Substitutions in a nanobody modelled against a Bacillota DUF3889 domain-containing protein

Target sequence: MLHMFNDVITFPPMKQGRTLVKTYNTYPNAIKQVSASLAGIDYGFSEEQGMFFRSETEVSSTVLTPYQFQISVTFGFRSRQFDKPTDAHIKYNVIAEFR

Starting nanobody (VHH) sequence: QVQLQESGGGLVQAGGSLRLSCAASGRLSSNYAVGWFRQAPGKEREFVATVALRDGKTVYADFVKGRFTLSRDNAKNMVYLQMNSLKPEDTAVYYCGAFNLKGPIISLDDADYWGQGTQVTVSS

Predicted starting complex, target first:
């Protein structure tokens, strides 16, 4: 059986890239496999803060137990000033297959 | 904002009983499940039991079936975990959580709705 949903991880203002995770419980449904994909990115700067040289966004999934999985999101960027404007919202889709 | 507060933990002898309570301060929509997880030192947080607020469907982990009973009092906005026939391996910090349902899937980290935990210690 497949189950599909969207979720979001919000990153606080930060100077360096970091990884945040969400953990999900599926009990009593045993996990066969889980896939996650990036669905959206919402962040920005004021015009005065300049530009960044590189942005990184990665979404991955890990099965921790037969009934728990984790979605990991890595988000960050590089700029001359290293200042961050506000929160960043990273949306992802999840497809979970149960046994 | 919803805040959850656990109570009822403590020290009990093996074979004894405790009743844990989870009080919610605020409104939870019917899309939520409320339930219990536990964590022993050096172990991952473990599912114990949940109840879906929309239809009252209750799910128990296999290791607690027959010993623990989850109930709720909607008028008092309370969820209870009655723990009977306690064993030393039930020793853990028990956390109440409110989880936004994604169909059959519960996000543990949407926990603006975790309590701070209550210690349960079962002596031999």
């Amino acid at each position: 059986m497949l189950h599909m949903f969207n979720d979001v991880i919000t990153f606080p203002p930060m100077k360096q890239g970091r990884t945040l995770v969400k953990t999900y419980n599926t009990y009593p449904n045993a996990i066969k496999q889980v896939s996650a994909s990036l669905a959206g990115i919402d962040y920005g700067f004021s015009e005065e803060q300049g530009m960044f040289f590189r942005s990184e966004t990665e979404v991955s999934s890990t099965v921790l137990t037969p009934y728990q999985f984790q979605i990991s999101v890595t988000f960050g960027f590089r700029s001359r000033q290293f200042d961050k404007p506000t929160d960043a919202h990273i949306k992802y889709n999840v497809i979970a297959e149960f046994r | 904002q919803v805040q959850l507060q656990e109570s009822g933990g403590g020290l009990v002898q093996a074979g004894g009983s405790l009743r844990l309570s989870c009080a919610a301060s605020g409104r939870l929509s019917s899309n939520y499940a409320v339930g219990w997880f536990r964590q022993a030192p050096g172990k991952e947080r473990e599912f114990v039991a949940t109840v879906a607020l929309r239809d009252g469907k209750t799910v128990y982990a296999d290791f607690v079936k027959g010993r623990f009973t989850l109930s709720r009092d909607n008028a008092k906005n309370m969820v209870y975990l009655q723990m009977n026939s306690l064993k030393p391996e039930d020793t853990a910090v028990y956390y109440c959580g409110a989880f936004n349902l994604k169909g059959p899937i519960i996000s543990l980290d949407d926990a603006d709705y975790w309590g701070q935990g209550t210690q349960v210690t079962v002596s031999s």

The site comprised target strand residues H3, F5, L20 to N25, T65, Q68, F69, A96 and F98, and target loop residues T26, Y27, N29 and Y67. All structures and binding effects here were computed, and no nanobody was made or assayed. Numbering runs sequentially along each chain rather than by an antibody scheme. All substitutions were in the nanobody, and each variant was compared with the parent sequence, the best design up to that point. The starting nanobody could not be placed reliably on the target.

(1) L108S+D109T replaced a hydrophobic and an acidic residue of CDR3, neither with assignable contacts, with small hydroxyl-bearing ones. The pair was predicted to be harmful. The binding mode remained uncertain, so no lost interaction could be identified.

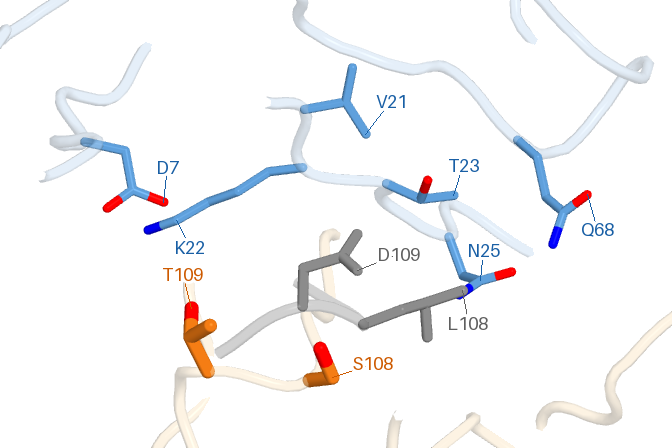
L108S+D109T with target K22, T23, N25 and Q68; in the close-ups, old side chains are gray, new ones orange and target residues blue. Dashes in these pictures mark polar contacts in a single prediction; a bond that most other predictions lack is treated as absent in the text.

(2) I106P put proline at a CDR3 position with no established partner. The prediction was that this would be harmful, and the complex stayed unresolved. Proline lacks a backbone NH and restricts the chain, either of which might have hindered the loop.

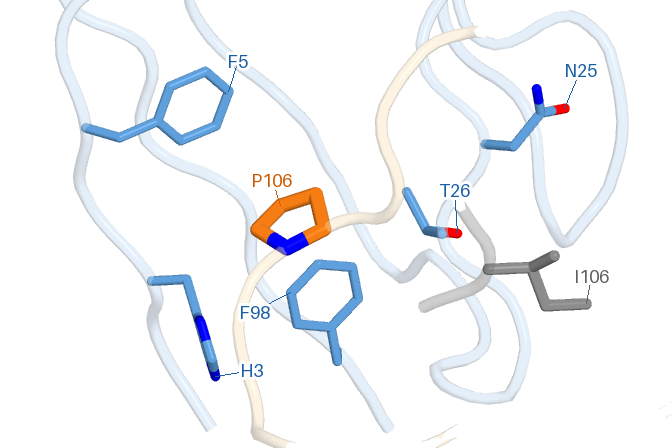
I106P with target H3, F5, N25 and F98, the old binder laid onto the new pose.

(3) S107Y exchanged a small CDR3 serine, whose contacts were unknown, for a large aromatic residue. It was predicted to be harmful. The tyrosine could not be located with confidence, leaving the cause open.

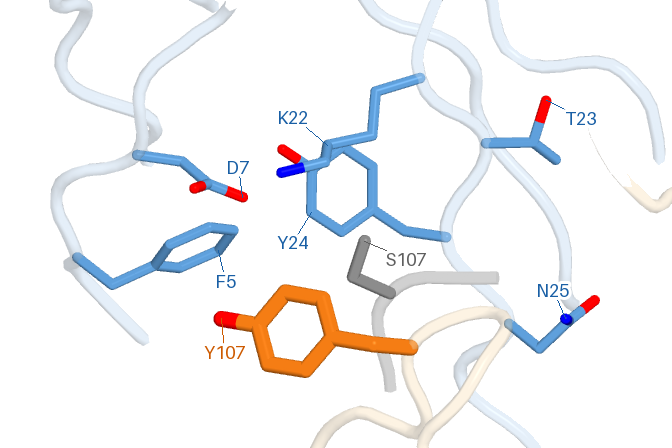
S107Y with target F5, K22, T23 and Y24.

(4) I105F replaced a branched aliphatic CDR3 side chain, also without defined contacts, with a flat ring. A harmful effect was predicted. No dependable arrangement of the two proteins emerged to explain it.

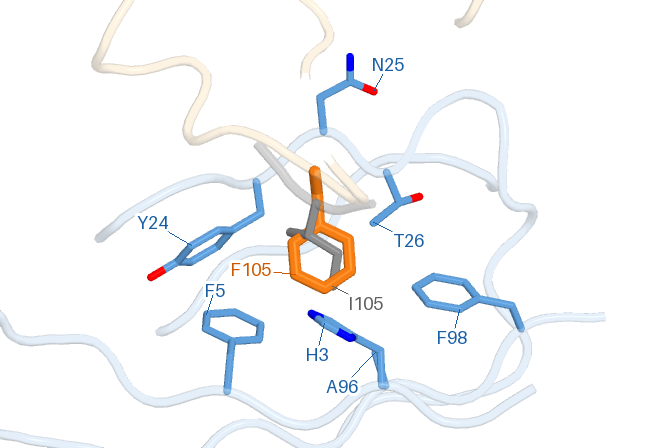
I105F with target H3, F5, Y24 and F98.

(5) I105L kept the size of the same unplaced isoleucine but moved its branch point. This was predicted to be harmful, again without a reliable complex. Together with variant 4, it suggested that hydrophobicity alone was insufficient here and that shape might matter.

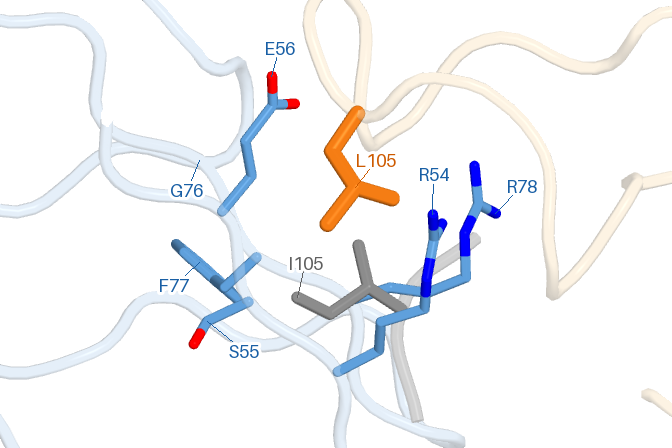
I105L with target R54, E56, F77 and R78, the old binder laid onto the new pose.

(6) S107Q+D109Y lengthened one polar CDR3 side chain and replaced an acidic one with an aromatic ring; neither original residue had a known partner. The combination was predicted to be harmful. Docking remained ambiguous, and the two effects could not be separated.

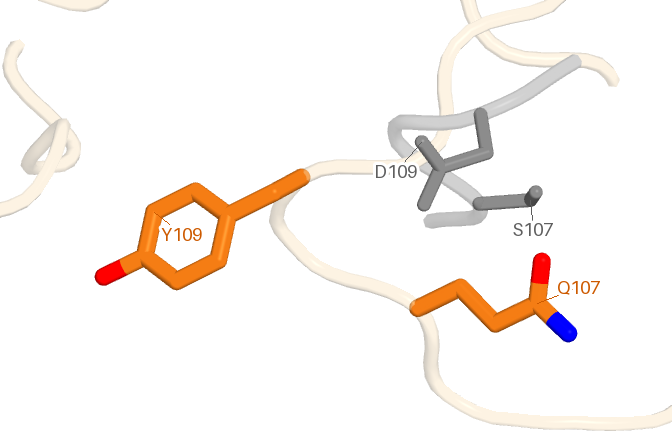
S107Q+D109Y, the old binder laid onto the new pose, with no target residue close enough to be drawn.

(7) S107Q+D109E altered the same two unplaced residues while preserving the negative charge. The predicted effect was harmful, with no trustworthy contacts. All three variants that enlarged S107 had fared worse, hinting at a preference for a small residue, although only variant 3 changed it alone.

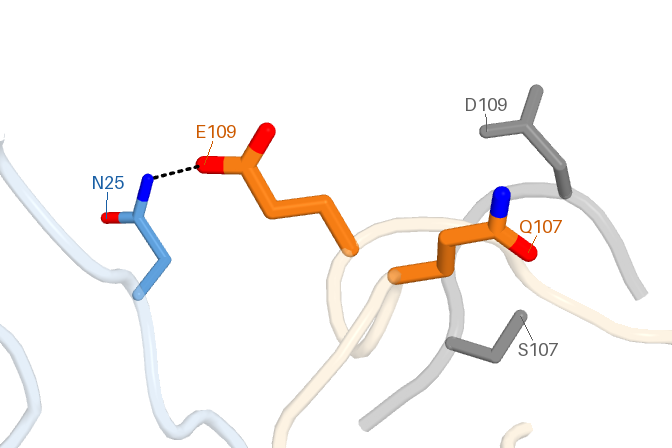
S107Q+D109E with target N25, the old binder laid onto the new pose.

(8) G103I+I105R replaced a flexible glycine with a branched residue and put a positive charge on a hydrophobic position, both in CDR3 and both without defined contacts. These substitutions were predicted to be harmful. The model offered no structural explanation, and the starting sequence remained the parent.

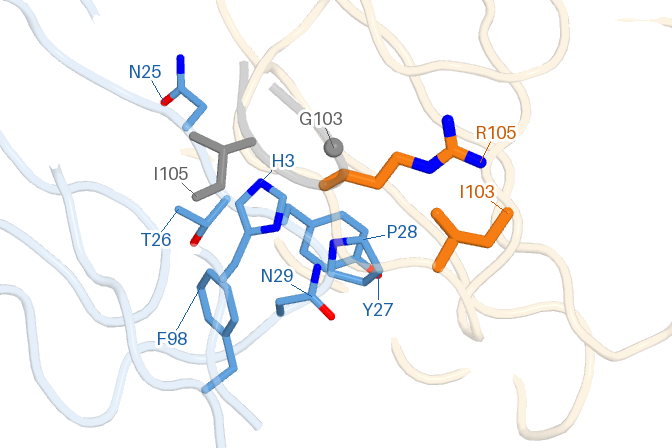
G103I+I105R with target H3, N25, Y27 and F98.

(9) K57R+P104D exchanged one basic residue for another in CDR2 and replaced a CDR3 proline with aspartate; neither had assignable contacts. The pair was predicted to be helpful and became the parent sequence. A binding mode could now be described, in which D104 grazed target H3, N25 and N29, while R57 made no persistent contact. Removing proline may have freed the loop and offered a carboxylate to these polar residues, but neither substitution was tested alone.

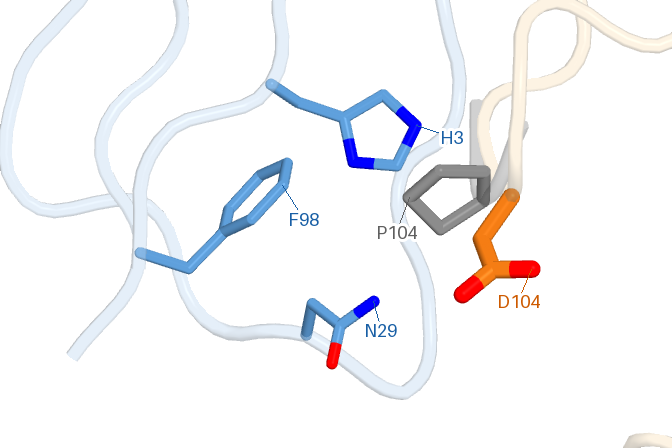
P104D with target H3, N29 and F98.

(10) G103N+L108F altered two CDR3 residues. G103 had brushed target H3, while L108 had rested against target T23 and N25 and formed a main-chain hydrogen bond with T23. The variant was predicted to be harmful. The nanobody could no longer be placed reliably, and the earlier contacts did not reveal which substitution was responsible.

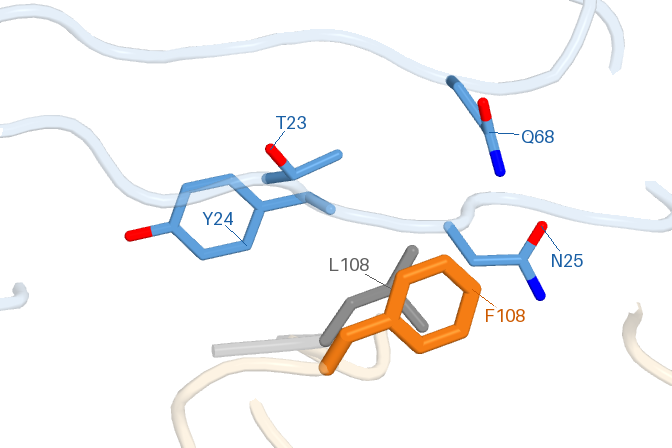
L108F with target T23, Y24, N25 and Q68.

(11) A33L+G103N enlarged a CDR1 alanine that had no lasting target contact and replaced the glycine that skimmed target H3. Predicted to be helpful, both substitutions were carried forward. L33 packed against target N25, whereas N103 had no consistent partner. The nanobody also shifted: its framework residue F47 moved from target N25 and Y27 to Q68. In CDR2, V59 left target Y27, while A52 packed against that ring and D55 hydrogen-bonded to it. The longer leucine may have filled space beside target N25 and favored this orientation, although a contribution from N103 could not be excluded.

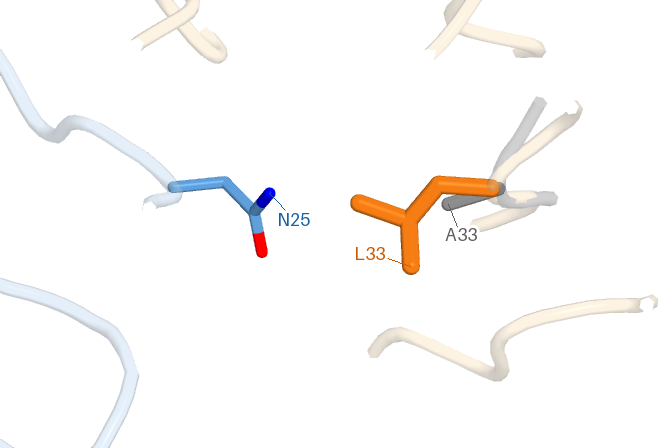
A33L with target N25, the old binder laid onto the new pose.

(12) L33Y+T50I added bulk in CDR1 and CDR2, where L33 had lain against target N25 and T50 had only just reached target Q68. This was predicted to be very harmful. No credible binding mode remained. Two larger side chains may have crowded the interface, but the effect could not be assigned to either one.

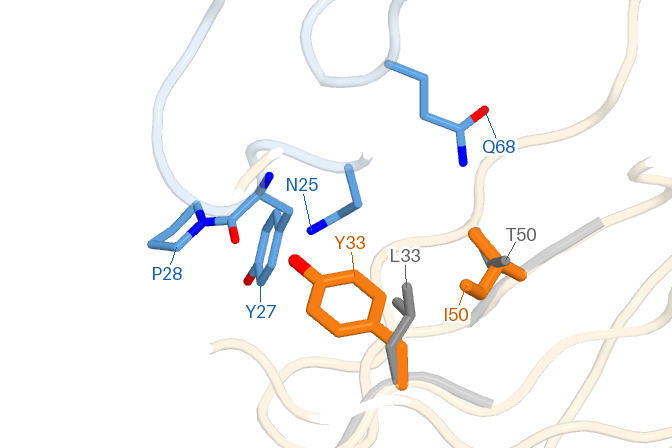
L33Y+T50I with target N25, Y27 and Q68, the variant laid onto the earlier design's pose.

(13) L33A+D104L shortened the leucine beside target N25 and replaced the aspartate, which by then hydrogen-bonded to target H3 and contacted both H3 and F98. A strongly harmful effect was predicted, and the complex became uncertain. Alanine has less reach, and leucine has no side-chain group to hydrogen-bond with histidine. Either loss might have mattered, although A33 had been compatible with a defined complex in variant 9.

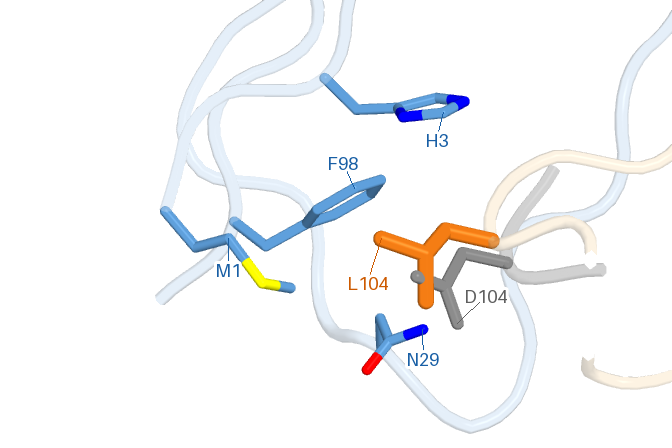
D104L with target M1, H3, N29 and F98.

(14) R57L+D109E removed a positive charge from CDR2 and lengthened an acidic CDR3 side chain. R57 had lain against target Y27; D109 had contacted target K22 and hydrogen-bonded to the backbone of target T23. The pair was predicted to be helpful and joined the parent sequence. L57 touched both target Y27 and Y67, while E109 kept the aspartate's interactions. A nonpolar residue plausibly suited the two tyrosine rings, although the new contact did not prove that R57L supplied the gain.

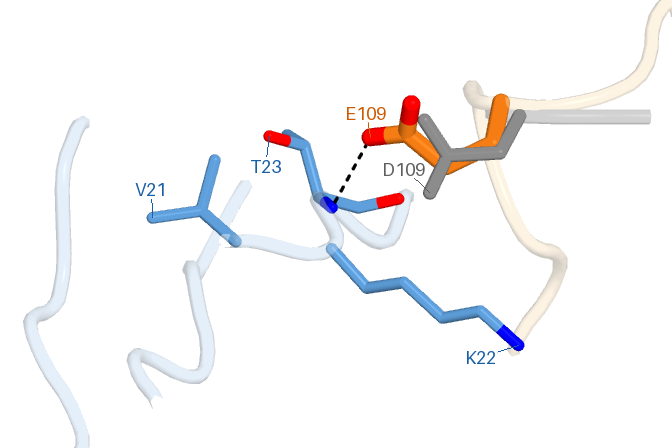
D109E with target V21, K22 and T23.

(15) I105F+L108R changed two extensively engaged CDR3 residues. I105 had nestled among target H3, F5, Y24, F69 and F98. L108 had packed against target T23, Y24, N25 and Q68 and shared a backbone hydrogen bond with T23. The variant was predicted to be severely harmful. The nanobody moved, leaving F105 in marginal contact with target V21 and T23 and R108 without a stable partner. Nanobody L33 traded target N25 for Y67, F47 left target Q68 and joined T50 at target P66, and L57 lost target Y27. The ring may have fitted the aromatic cluster poorly, consistent with variant 4, and arginine may have been unsuited to an uncharged packing surface.

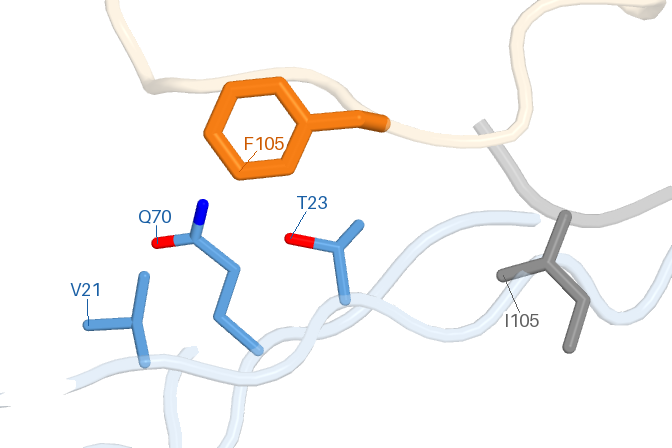
I105F with target V21, T23 and Q70, the old binder laid onto the new pose.

(16) L108F alone replaced the leucine that lay across target T23, Y24, N25 and Q68. It was predicted to be helpful and was retained. F108 kept the backbone hydrogen bond to target T23 and the packing against T23, N25 and Q68, but lost Y24. Elsewhere, nanobody F47 gained target T65, and E109 lost its hydrogen bond to target T23. The ring may have covered this surface better, though the contacts did not clearly explain the gain. Since L108F and G103N had fared worse together in variant 10, their effects apparently depended on the rest of the sequence.

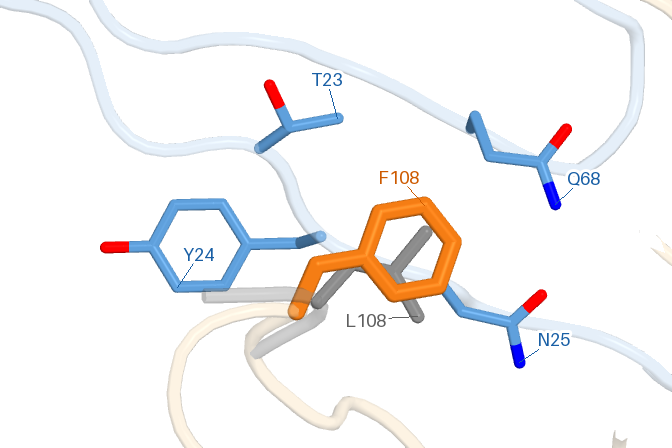
L108F with target T23, Y24, N25 and Q68.

Variant 16 was the best design overall, differing from the start by A33L+K57L+G103N+P104D+L108F+D109E. It was predicted to bind far better than the starting nanobody, with moderate confidence in the modelled interface.

Final sequence: QVQLQESGGGLVQAGGSLRLSCAASGRLSSNYLVGWFRQAPGKEREFVATVALRDGLTVYADFVKGRFTLSRDNAKNMVYLQMNSLKPEDTAVYYCGAFNLKNDIISFEDADYWGQGTQVTVSS

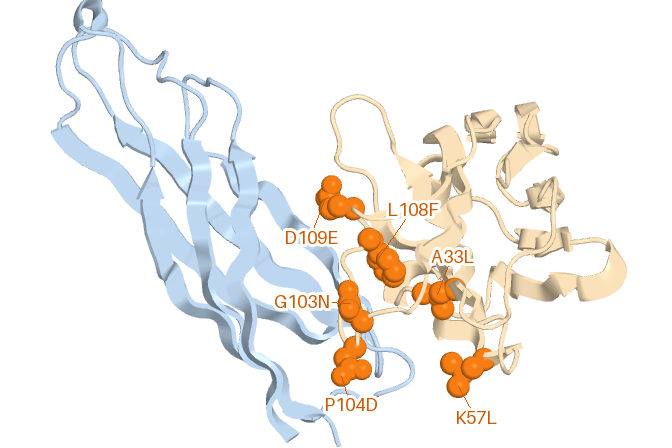
The whole final complex, with the target pale blue, the binder pale orange and side chains that differ from the start as orange spheres.

The predictions favored a binder whose CDR3 ran along the target strand, with backbone hydrogen bonds from I106 to target N25 and from F108 to target T23. Along that loop they favored a hydrogen-bonding aspartate at 104 for target H3, isoleucine at 105 for the cluster of target H3, F5, Y24, F69 and F98, and a small serine at 107 against target Y24. Phenylalanine was preferred at 108 once the other substitutions were present, and an acidic residue at 109 lay beside target K22.

Around this core, the favored design placed leucine at 33 against target N25 and leucine at 57 against target Y27 and Y67. Nanobody A52, D55 and L101 also engaged target Y27, while F47 covered target T65 and Q68, V59 met target T65, and framework E44 reached target L20. The predictions argued against replacing I105, introducing proline at 106 or enlarging S107, although most of that evidence came from poorly defined complexes. The largest predicted losses came from paired changes: added bulk at 33 and 50, a shortened residue 33 with a nonpolar residue 104, and an aromatic residue 105 with arginine at 108.